Design review of an antibody Fv against a HicA family toxin

The starting design is an antibody Fv modelled against a type II toxin-antitoxin system HicA family toxin from Methanocorpusculaceae archaeon Ag1, with CDR-H3 lying across helix and strand residues of the target.

Target: MPVSKRKFAAVVQKKGFLEVRNRDHVIFVFTDAAGKPNAKIQTKMSHGTGNDISDRLLVFMAKQMKLGKKAELDKYIDCSISEAQYRTILRKQNFHV

Starting design: VH: EVQLVQSGAEVKKPGESLNISCKASGYTFTDSLIAWVRQLPGKGLEWMGIIDPGDSDTRYSPSFQGQVTISADKSISTAYLQWRSLKASDSAVYYCARTTFSGTTIELWGRGTLVTVSS VL: QSVLTQPPSVSGAPGQRVTISCAGSSSNNVGGSKVYWYQQLPGTAPKLLIYGNAVRSSGVPDRFSGSKSGTSASLAITGLQAEDEADYYCQSMDDDDGDYTVFGTGTKVTVL

Folding the sequences together gives this model.
Amino acid sequence: MPVSKRKFAAVVQKKGFLEVRNRDHVIFVFTDAAGKPNAKIQTKMSHGTGNDISDRLLVFMAKQMKLGKKAELDKYIDCSISEAQYRTILRKQNFHV
Amino acid sequence: EVQLVQSGAEVKKPGESLNISCKASGYTFTDSLIAWVRQLPGKGLEWMGIIDPGDSDTRYSPSFQGQVTISADKSISTAYLQWRSLKASDSAVYYCARTTFSGTTIELWGRGTLVTVSS
Amino acid sequence: QSVLTQPPSVSGAPGQRVTISCAGSSSNNVGGSKVYWYQQLPGTAPKLLIYGNAVRSSGVPDRFSGSKSGTSASLAITGLQAEDEADYYCQSMDDDDGDYTVFGTGTKVTVL
Repeated sequence: MPVSKRKFAAVVQKKGFLEVRNRDHVIFVFTDAAGKPNAKIQTKMSHGTGNDISDRLLVFMAKQMKLGKKAELDKYIDCSISEAQYRTILRKQNFHV
Repeated sequence: EVQLVQSGAEVKKPGESLNISCKASGYTFTDSLIAWVRQLPGKGLEWMGIIDPGDSDTRYSPSFQGQVTISADKSISTAYLQWRSLKASDSAVYYCARTTFSGTTIELWGRGTLVTVSS
Repeated sequence: QSVLTQPPSVSGAPGQRVTISCAGSSSNNVGGSKVYWYQQLPGTAPKLLIYGNAVRSSGVPDRFSGSKSGTSASLAITGLQAEDEADYYCQSMDDDDGDYTVFGTGTKVTVL
């Protein structure tokens, strides 16, 4: 199923990410419980008028988000993985979130 | 520099049409969304709707659906807020605003357009 | 219908701390969404003050701070100054389907 850039951006910001300004890219950085950005957990995509995220880019984004594989990112996007579950996944990898 | 320049103040009568504009400069117009926000005299901010200038995909607050039309012309980097028939209750300041790519954060506000509708 | 409730007004003497609450209902976006804060000085357009619950926008003094706990968010102003006299609005997304942005009811800060 194709994932739109706009839908992706909306979903990740509901689940702990924050869009930050960048001239060349749309960047999302994960935030701790107090709302402080954690630069070690971020992902990016190009602006551009191609409105869907390619499967190749989703594979890279899944790794950047510490989900490992695209299938786990798909679960994150479709709400099968909640923000609380995602924080647990990150904590098991020793991220302070 | 990044700017949103809104059209000037309008004095209208009930039943008249109106089109107010918001011209963007200093960035790639299709990289961000444009939101419209109403502020009634002495009242708070009301989110009206948002447009993706790249494909004209538009979303409205339920309170404004069918009340106004939001559009954009990407060839001249301009967004519009339009009424077919103004009411006295439409008297307000109208802001256009550039949002982040996702539409969640309003990064830059226009100076506002005062619309006065009176008989 | 989503509503973000703020106190209509708060006041403080110069140098004091004031806080502005932004509370959602049990079905409201504050519990699941980021909260943003805007300052509107008299006769001017609003300006982004705080984004992502707690991150200050460029040029915003560190006496402004945001926080979020559960379904409630708060903006704090320490070292209150005359120039802080303005209207303040919180903003979040509607939780139900994430399609709409909603502003808080607004708070006037008065410096005594």

All structures and binding effects here are computed predictions, not measurements. Numbering is sequential along each chain; binder residues are marked VH or VL, and unmarked residues are the target's.

VH Phe101 nestles among Lys5, Arg6, Ala9, Val26 and Met45. Around it, VH Thr100 and VH Ser102 hydrogen-bond to Glu19, and VH Ser102 and VH Thr104 to Gln13. VH Asp52 forms a salt bridge with Arg6, and VH Asp31 rests against His47. VL Lys34 hydrogen-bonds to Thr31, while VL Tyr51 meets Leu18 and VL Val55 meets Pro37. Each candidate is compared with its parent, the best design so far.

1. The takeaway for VL G98E is that predicted binding holds steady. The CDR-L3 glycine only grazes Lys14, and the glutamate finds no lasting partner, even with that positive charge nearby. The parent stays.

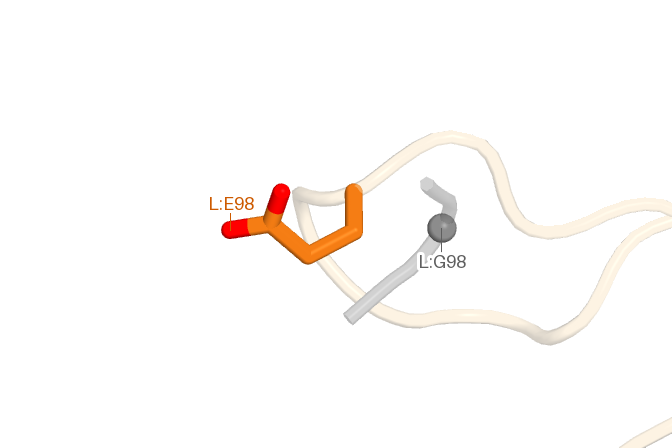
VL G98E, with the old side chain in gray and the new in orange; target residues, blue in close-ups, are too distant to be drawn here. The close-ups each come from a single predicted structure, whose polar contacts are dashed; only those that persist from model to model count as bonds in the text.

2. For binding to the target, VH T100G/E107D is predicted to be harmful. In the parent's CDR-H3, the threonine hydrogen-bonds to Glu19 and the glutamate brushes Arg21. The candidate cannot be placed reliably, so its contacts are unknown. Glycine may cost that bond and loosen the loop, but neither mutation is tested alone. Both are dropped.

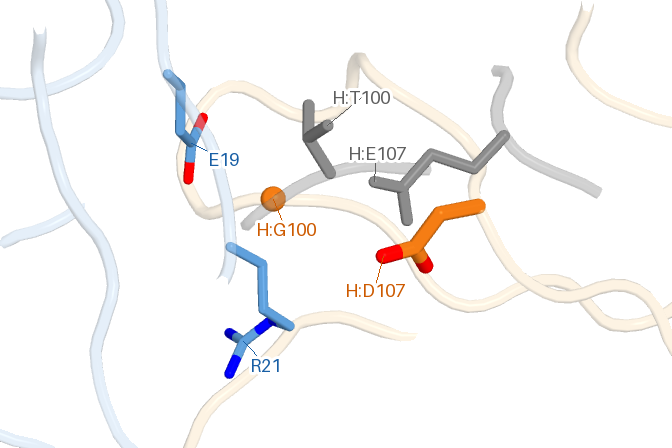
VH T100G/E107D with target Glu19 and Arg21.

3. For the VH D31R variant, modelled binding improves. This CDR-H1 position keeps its contact with His47, and the longer arginine also reaches the backbone of Arg23 with a hydrogen bond. The gain could come from that bond, the larger side chain or the removal of a negative charge. The candidate becomes the parent.

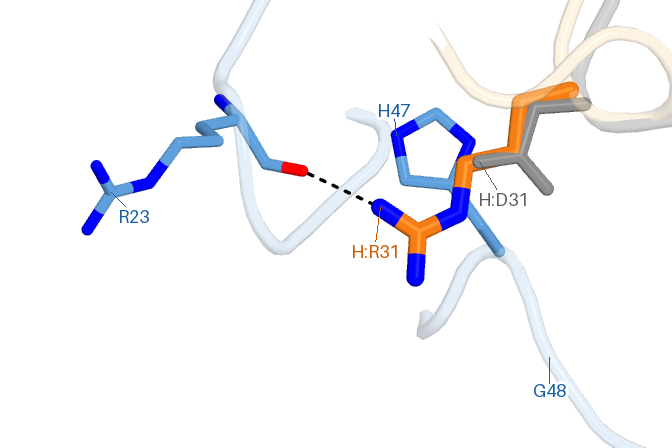
VH D31R with target Arg23, His47 and Gly48.

4. VL K34V: a worse predicted binder. The CDR-L1 lysine lies along Leu18 and hydrogen-bonds to Thr31, whereas valine merely skims Q13's side of the helix. A short, branched side chain apparently cannot replace lysine's long stem and charged tip. The lysine stays.

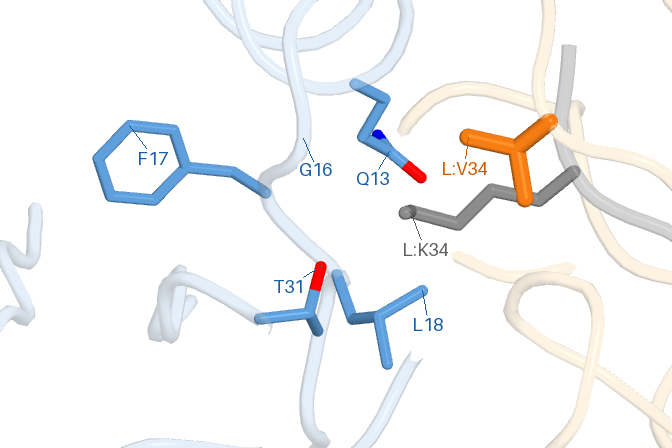
VL K34V with target Gln13, Gly16, Phe17, Leu18 and Thr31.

5. The predicted affinity with VH R31H about equals that of the parent. Histidine still leans on His47 but loses the bond to the Arg23 backbone, and VL Lys34 lets go of Thr31. The Arg23 bond is therefore unlikely to be the whole reason arginine outperforms aspartate. Arginine is retained.

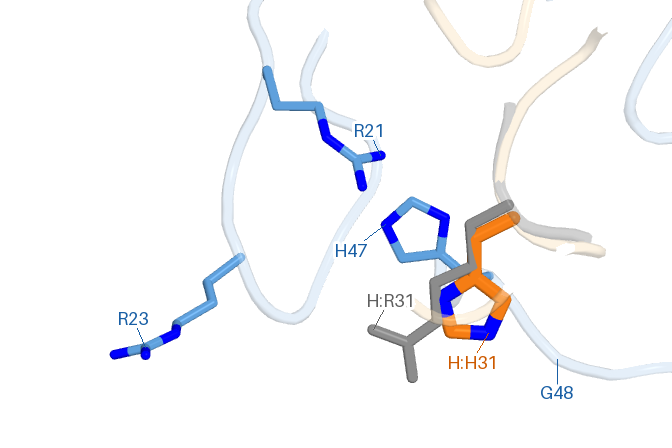
VH R31H with target Arg21, Arg23, His47 and Gly48.

6. For VH T104S, the takeaway is that computed binding stays level. Serine preserves this CDR-H3 position's hydrogen bond to Gln13, and VL Asp95 gains a backbone hydrogen bond to Lys14. Threonine's methyl group seems to add little. The parent is unchanged.

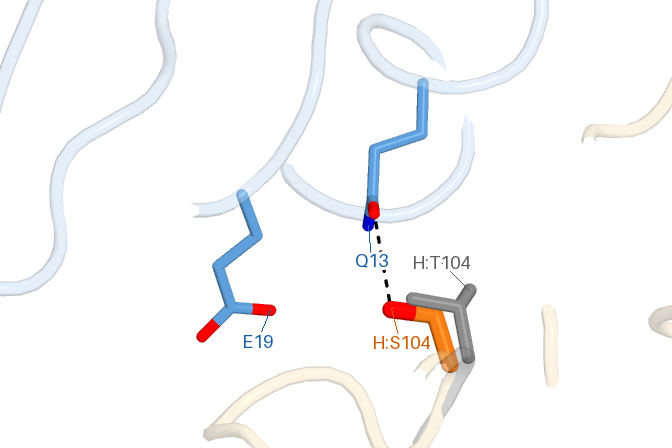
VH T104S with target Gln13 and Glu19.

7. For predicted binding, VH T100Y/VL A54I is beneficial. Tyrosine gives up threonine's hydrogen bond to Glu19, but spreads along the strand at Glu19, Val20 and Arg21 and bonds to the Arg21 backbone. In CDR-L2, isoleucine settles against Gly35, which alanine hardly reaches. CDR-H2 also gains contacts with Gly50 and Asn51, while the bonds from VH Arg31 to Arg23 and VH Thr104 to Gln13 lapse. Broader surface coverage plausibly explains the gain, though neither mutation can be credited alone. Both are carried forward.

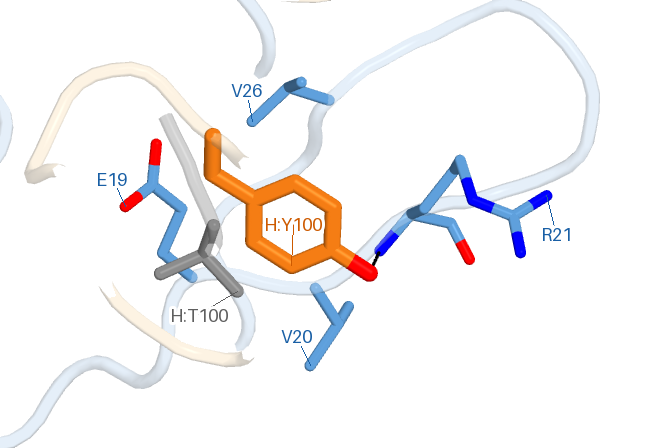
VH T100Y with target Glu19, Val20, Arg21 and Val26.

8. For the VH S102T/VL G98S variant, binding is expected to deteriorate. VH Ser102 hydrogen-bonds to Gln13 and Glu19; threonine loses these bonds and sits against Ala9 and Ala10 instead. VL position 98 makes only glancing contact before and after. The added methyl group may disturb a close polar fit in CDR-H3, although the pairing leaves the cause open. Neither mutation is kept.

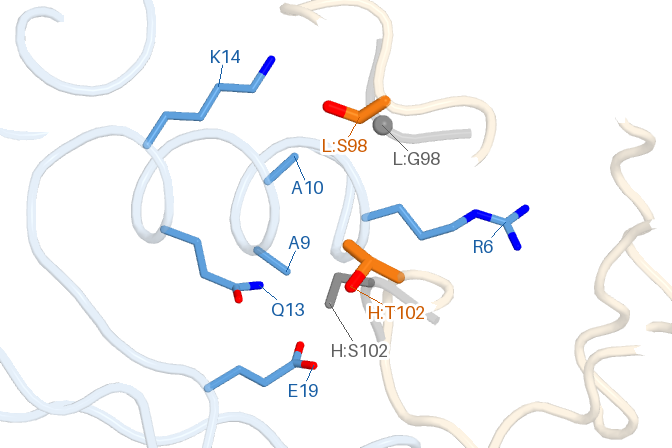
VH S102T/VL G98S with target Arg6, Ala9, Ala10, Gln13, Lys14 and Glu19.

9. The modelled affinity with VH T104L/T105H exceeds that of the parent. Both threonines only brush Glu19. Afterwards, leucine lightly touches Gln13 and histidine hydrogen-bonds to the Glu19 backbone. Elsewhere, VH Arg31 gains a salt bridge with Asp24 and contact with His25, and VH Asp55 meets Gly48. The benefit may come from the new bond to the strand or from these wider adjustments. The mutations enter the parent together, their separate shares unknown.

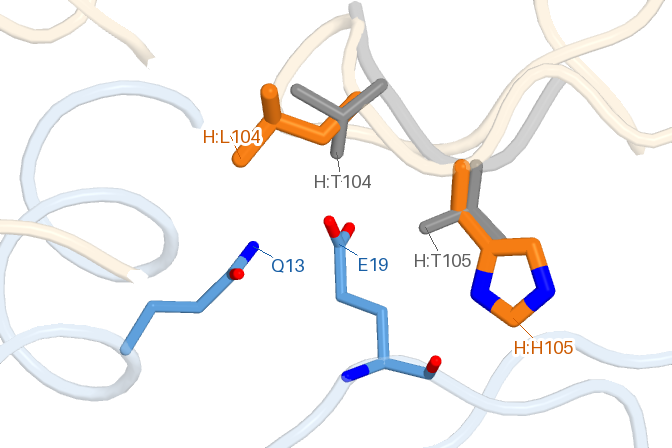
VH T104L/T105H with target Gln13 and Glu19.

10. VL D99S: essentially no change in predicted binding. The CDR-L3 aspartate forms a salt bridge with Arg6, while serine makes no stable contact. CDR-H2 also trades contacts at Gly48 for contact with Gly50. The bridge appears dispensable, perhaps because acidic CDR-H2 residues can also pair with Arg6. The aspartate remains.

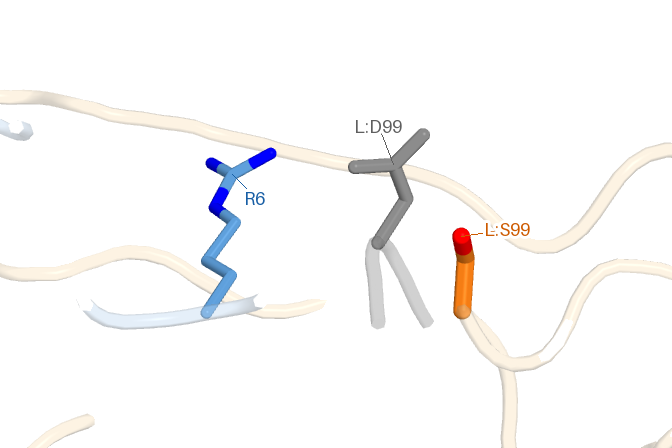
VL D99S with target Arg6.

11. The takeaway for VL K34L/G98Q is that modelled binding deteriorates. In this parent, the lysine lies against Gln13 and Leu18 and hydrogen-bonds to the Gln13 backbone. Leucine keeps only the Leu18 contact, and the glutamine, like the glycine before it, scarcely reaches the target. The pose shifts, and CDR-H1 loses contacts with Asp24 and His25. Losing the lysine's amino group is a plausible cause, consistent with VL K34V but not isolated here. Both mutations are discarded.

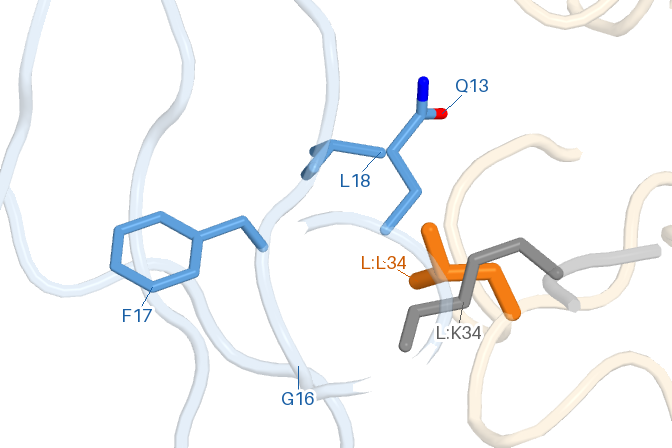
VL K34L with target Gln13, Gly16, Phe17 and Leu18.

12. For computed binding, VL S33Y/I54L is harmful. Tyrosine rests on Ala10 and Lys14, where serine only skims the helix, and leucine adds Lys36 to isoleucine's Gly35 contact. However, VH Arg31 loses its salt bridge with Asp24, VH Tyr100 its bond to the Arg21 backbone, and VH Glu107 its contact with Arg21. The extra VL packing may come at the expense of the VH fit. The parent stands.

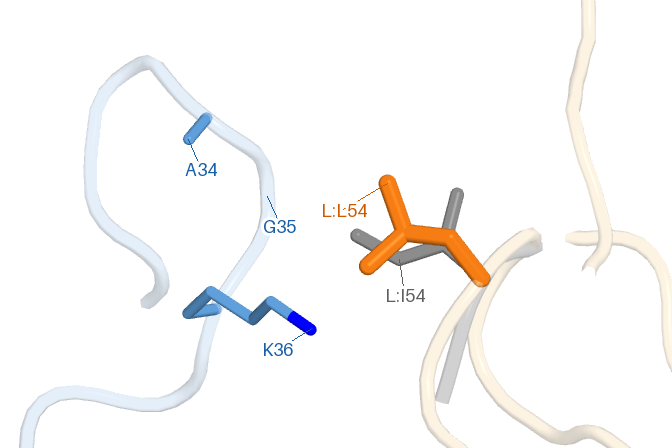
VL I54L with target Ala34, Gly35 and Lys36.

13. For the VL Y36L variant, predicted binding deteriorates sharply. This CDR-L1 tyrosine hydrogen-bonds to Gln13; leucine, shorter and without a hydroxyl, makes no persistent contact. Across the interface, VH Thr28 and VH Arg31 lose their hold on Asp24, suggesting that the tyrosine helps position the whole Fv. It is retained.

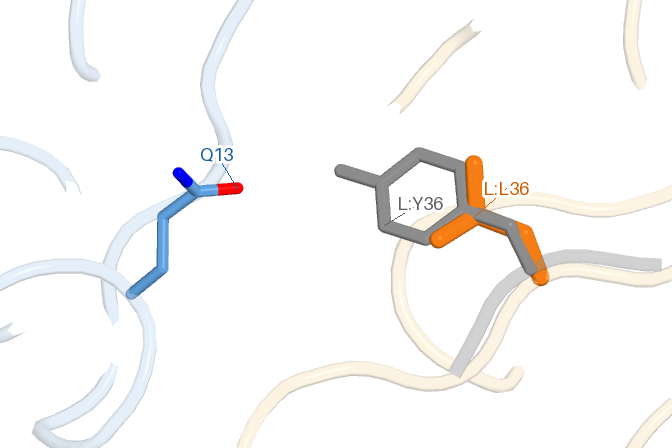
VL Y36L with target Gln13.

14. VH S32Y: a better predicted binder. In CDR-H1, serine's hydrogen bond to Arg21 gives way to tyrosine lying against the same residue. VH Arg31 gains a backbone hydrogen bond to Arg21, and VH Leu33 meets His47. Some contacts with Asp24 and His25 disappear, and VH Arg31 approaches the similarly charged Arg23. An aromatic ring suits arginine's long side chain and flat charged end, which may outweigh those costs. The mutation is carried forward.

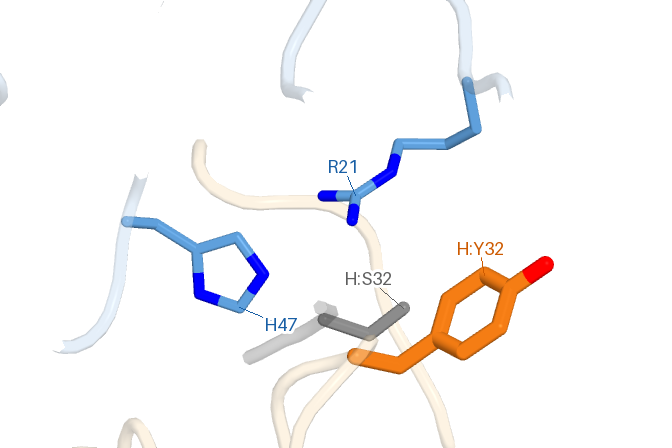
VH S32Y with target Arg21 and His47.

15. The expected affinity with VL K34D trails far behind that of the parent. The lysine bonds to the Gln13 backbone and covers Leu18; with aspartate, no dependable pose emerges to show what replaces this. A short acid would probably neither span Leu18 nor donate a hydrogen bond to a backbone carbonyl. The mutation is dropped.

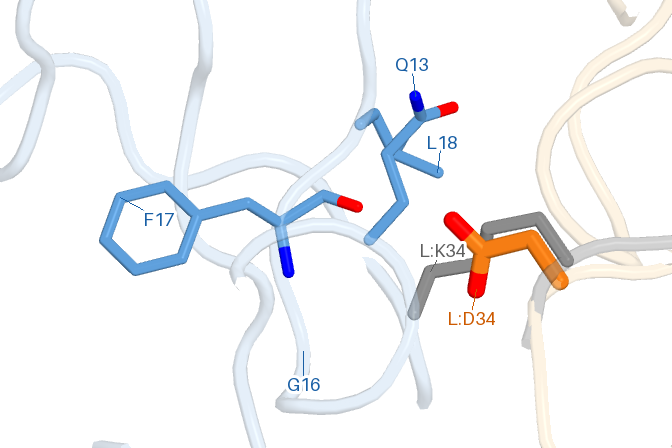
VL K34D with target Gln13, Gly16, Phe17 and Leu18.

16. For VH D57Q/VL K34G, the takeaway is a large fall in predicted binding. In CDR-H2, glutamine exchanges aspartate's salt bridge with Arg6 for a hydrogen bond to Asn51. Glycine loses the lysine's Gln13 bond and Leu18 contact, and VH contacts with Arg21, His47 and Gly50 also drop away. Either mutation could contribute, though the result agrees with the other replacements of VL Lys34. Neither is kept.

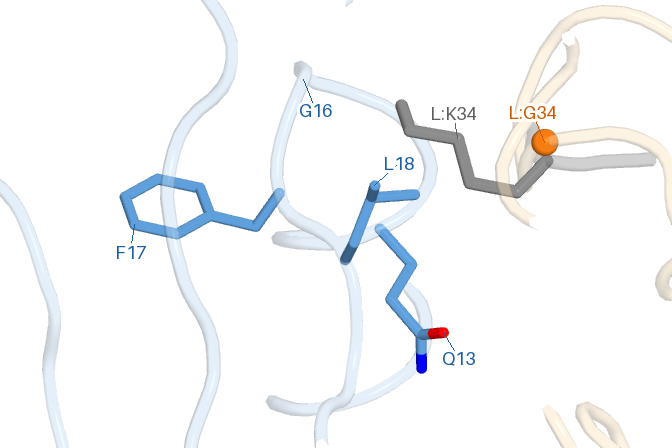
VL K34G with target Gln13, Gly16, Phe17 and Leu18.

The best design overall is candidate 14, carrying VH D31R/S32Y/T100Y/T104L/T105H and VL A54I. It is predicted to bind far better than the starting design, and its interface is modelled with confidence.

Final design: VH: EVQLVQSGAEVKKPGESLNISCKASGYTFTRYLIAWVRQLPGKGLEWMGIIDPGDSDTRYSPSFQGQVTISADKSISTAYLQWRSLKASDSAVYYCARTYFSGLHIELWGRGTLVTVSS VL: QSVLTQPPSVSGAPGQRVTISCAGSSSNNVGGSKVYWYQQLPGTAPKLLIYGNIVRSSGVPDRFSGSKSGTSASLAITGLQAEDEADYYCQSMDDDDGDYTVFGTGTKVTVL

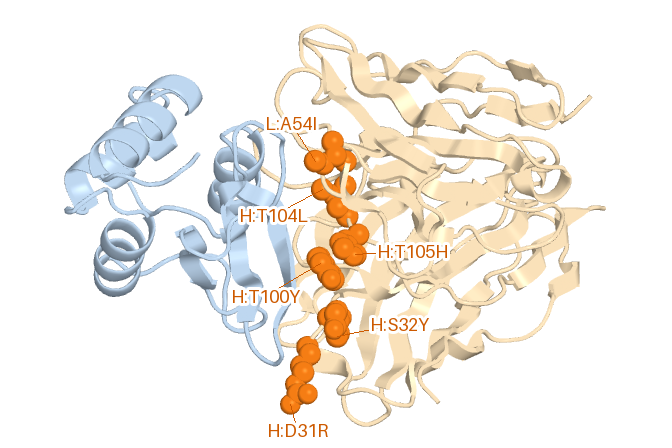
The whole final complex, with the target in pale blue, the binder in pale orange and side chains that differ from the start as orange spheres.

Against this target, the predictions favor aromatic side chains along the strand from Glu19 to Arg21: VH Tyr32, which helps alone, and VH Tyr100, which arrives together with VL Ile54 at Gly35. VH Phe101 occupies the patch around Val26 and Met45, although it is never varied. Beside it, the models favor a small hydroxyl at VH Ser102 for Gln13 and Glu19, and the VH Leu104/His105 combination, both on paired evidence. VH position 31, next to His47, does better with arginine or histidine than with aspartate.

In VL, the clearest preference is for long hydrogen-bond donors directed at Gln13, namely VL Lys34, which also covers Leu18, and VL Tyr36. Acidic side chains complement the basic helix, with VH Asp57 and VL Asp99 at Arg6 and VL Asp96 at Lys14, though VL Asp99 can become serine at little predicted cost. The predictions argue against short, nonpolar or acidic replacements for VL Lys34, against leucine at VL position 36 and, less certainly, against glycine at VH position 100, threonine at VH position 102, and added VL bulk that costs VH its contacts with Arg21 and Asp24.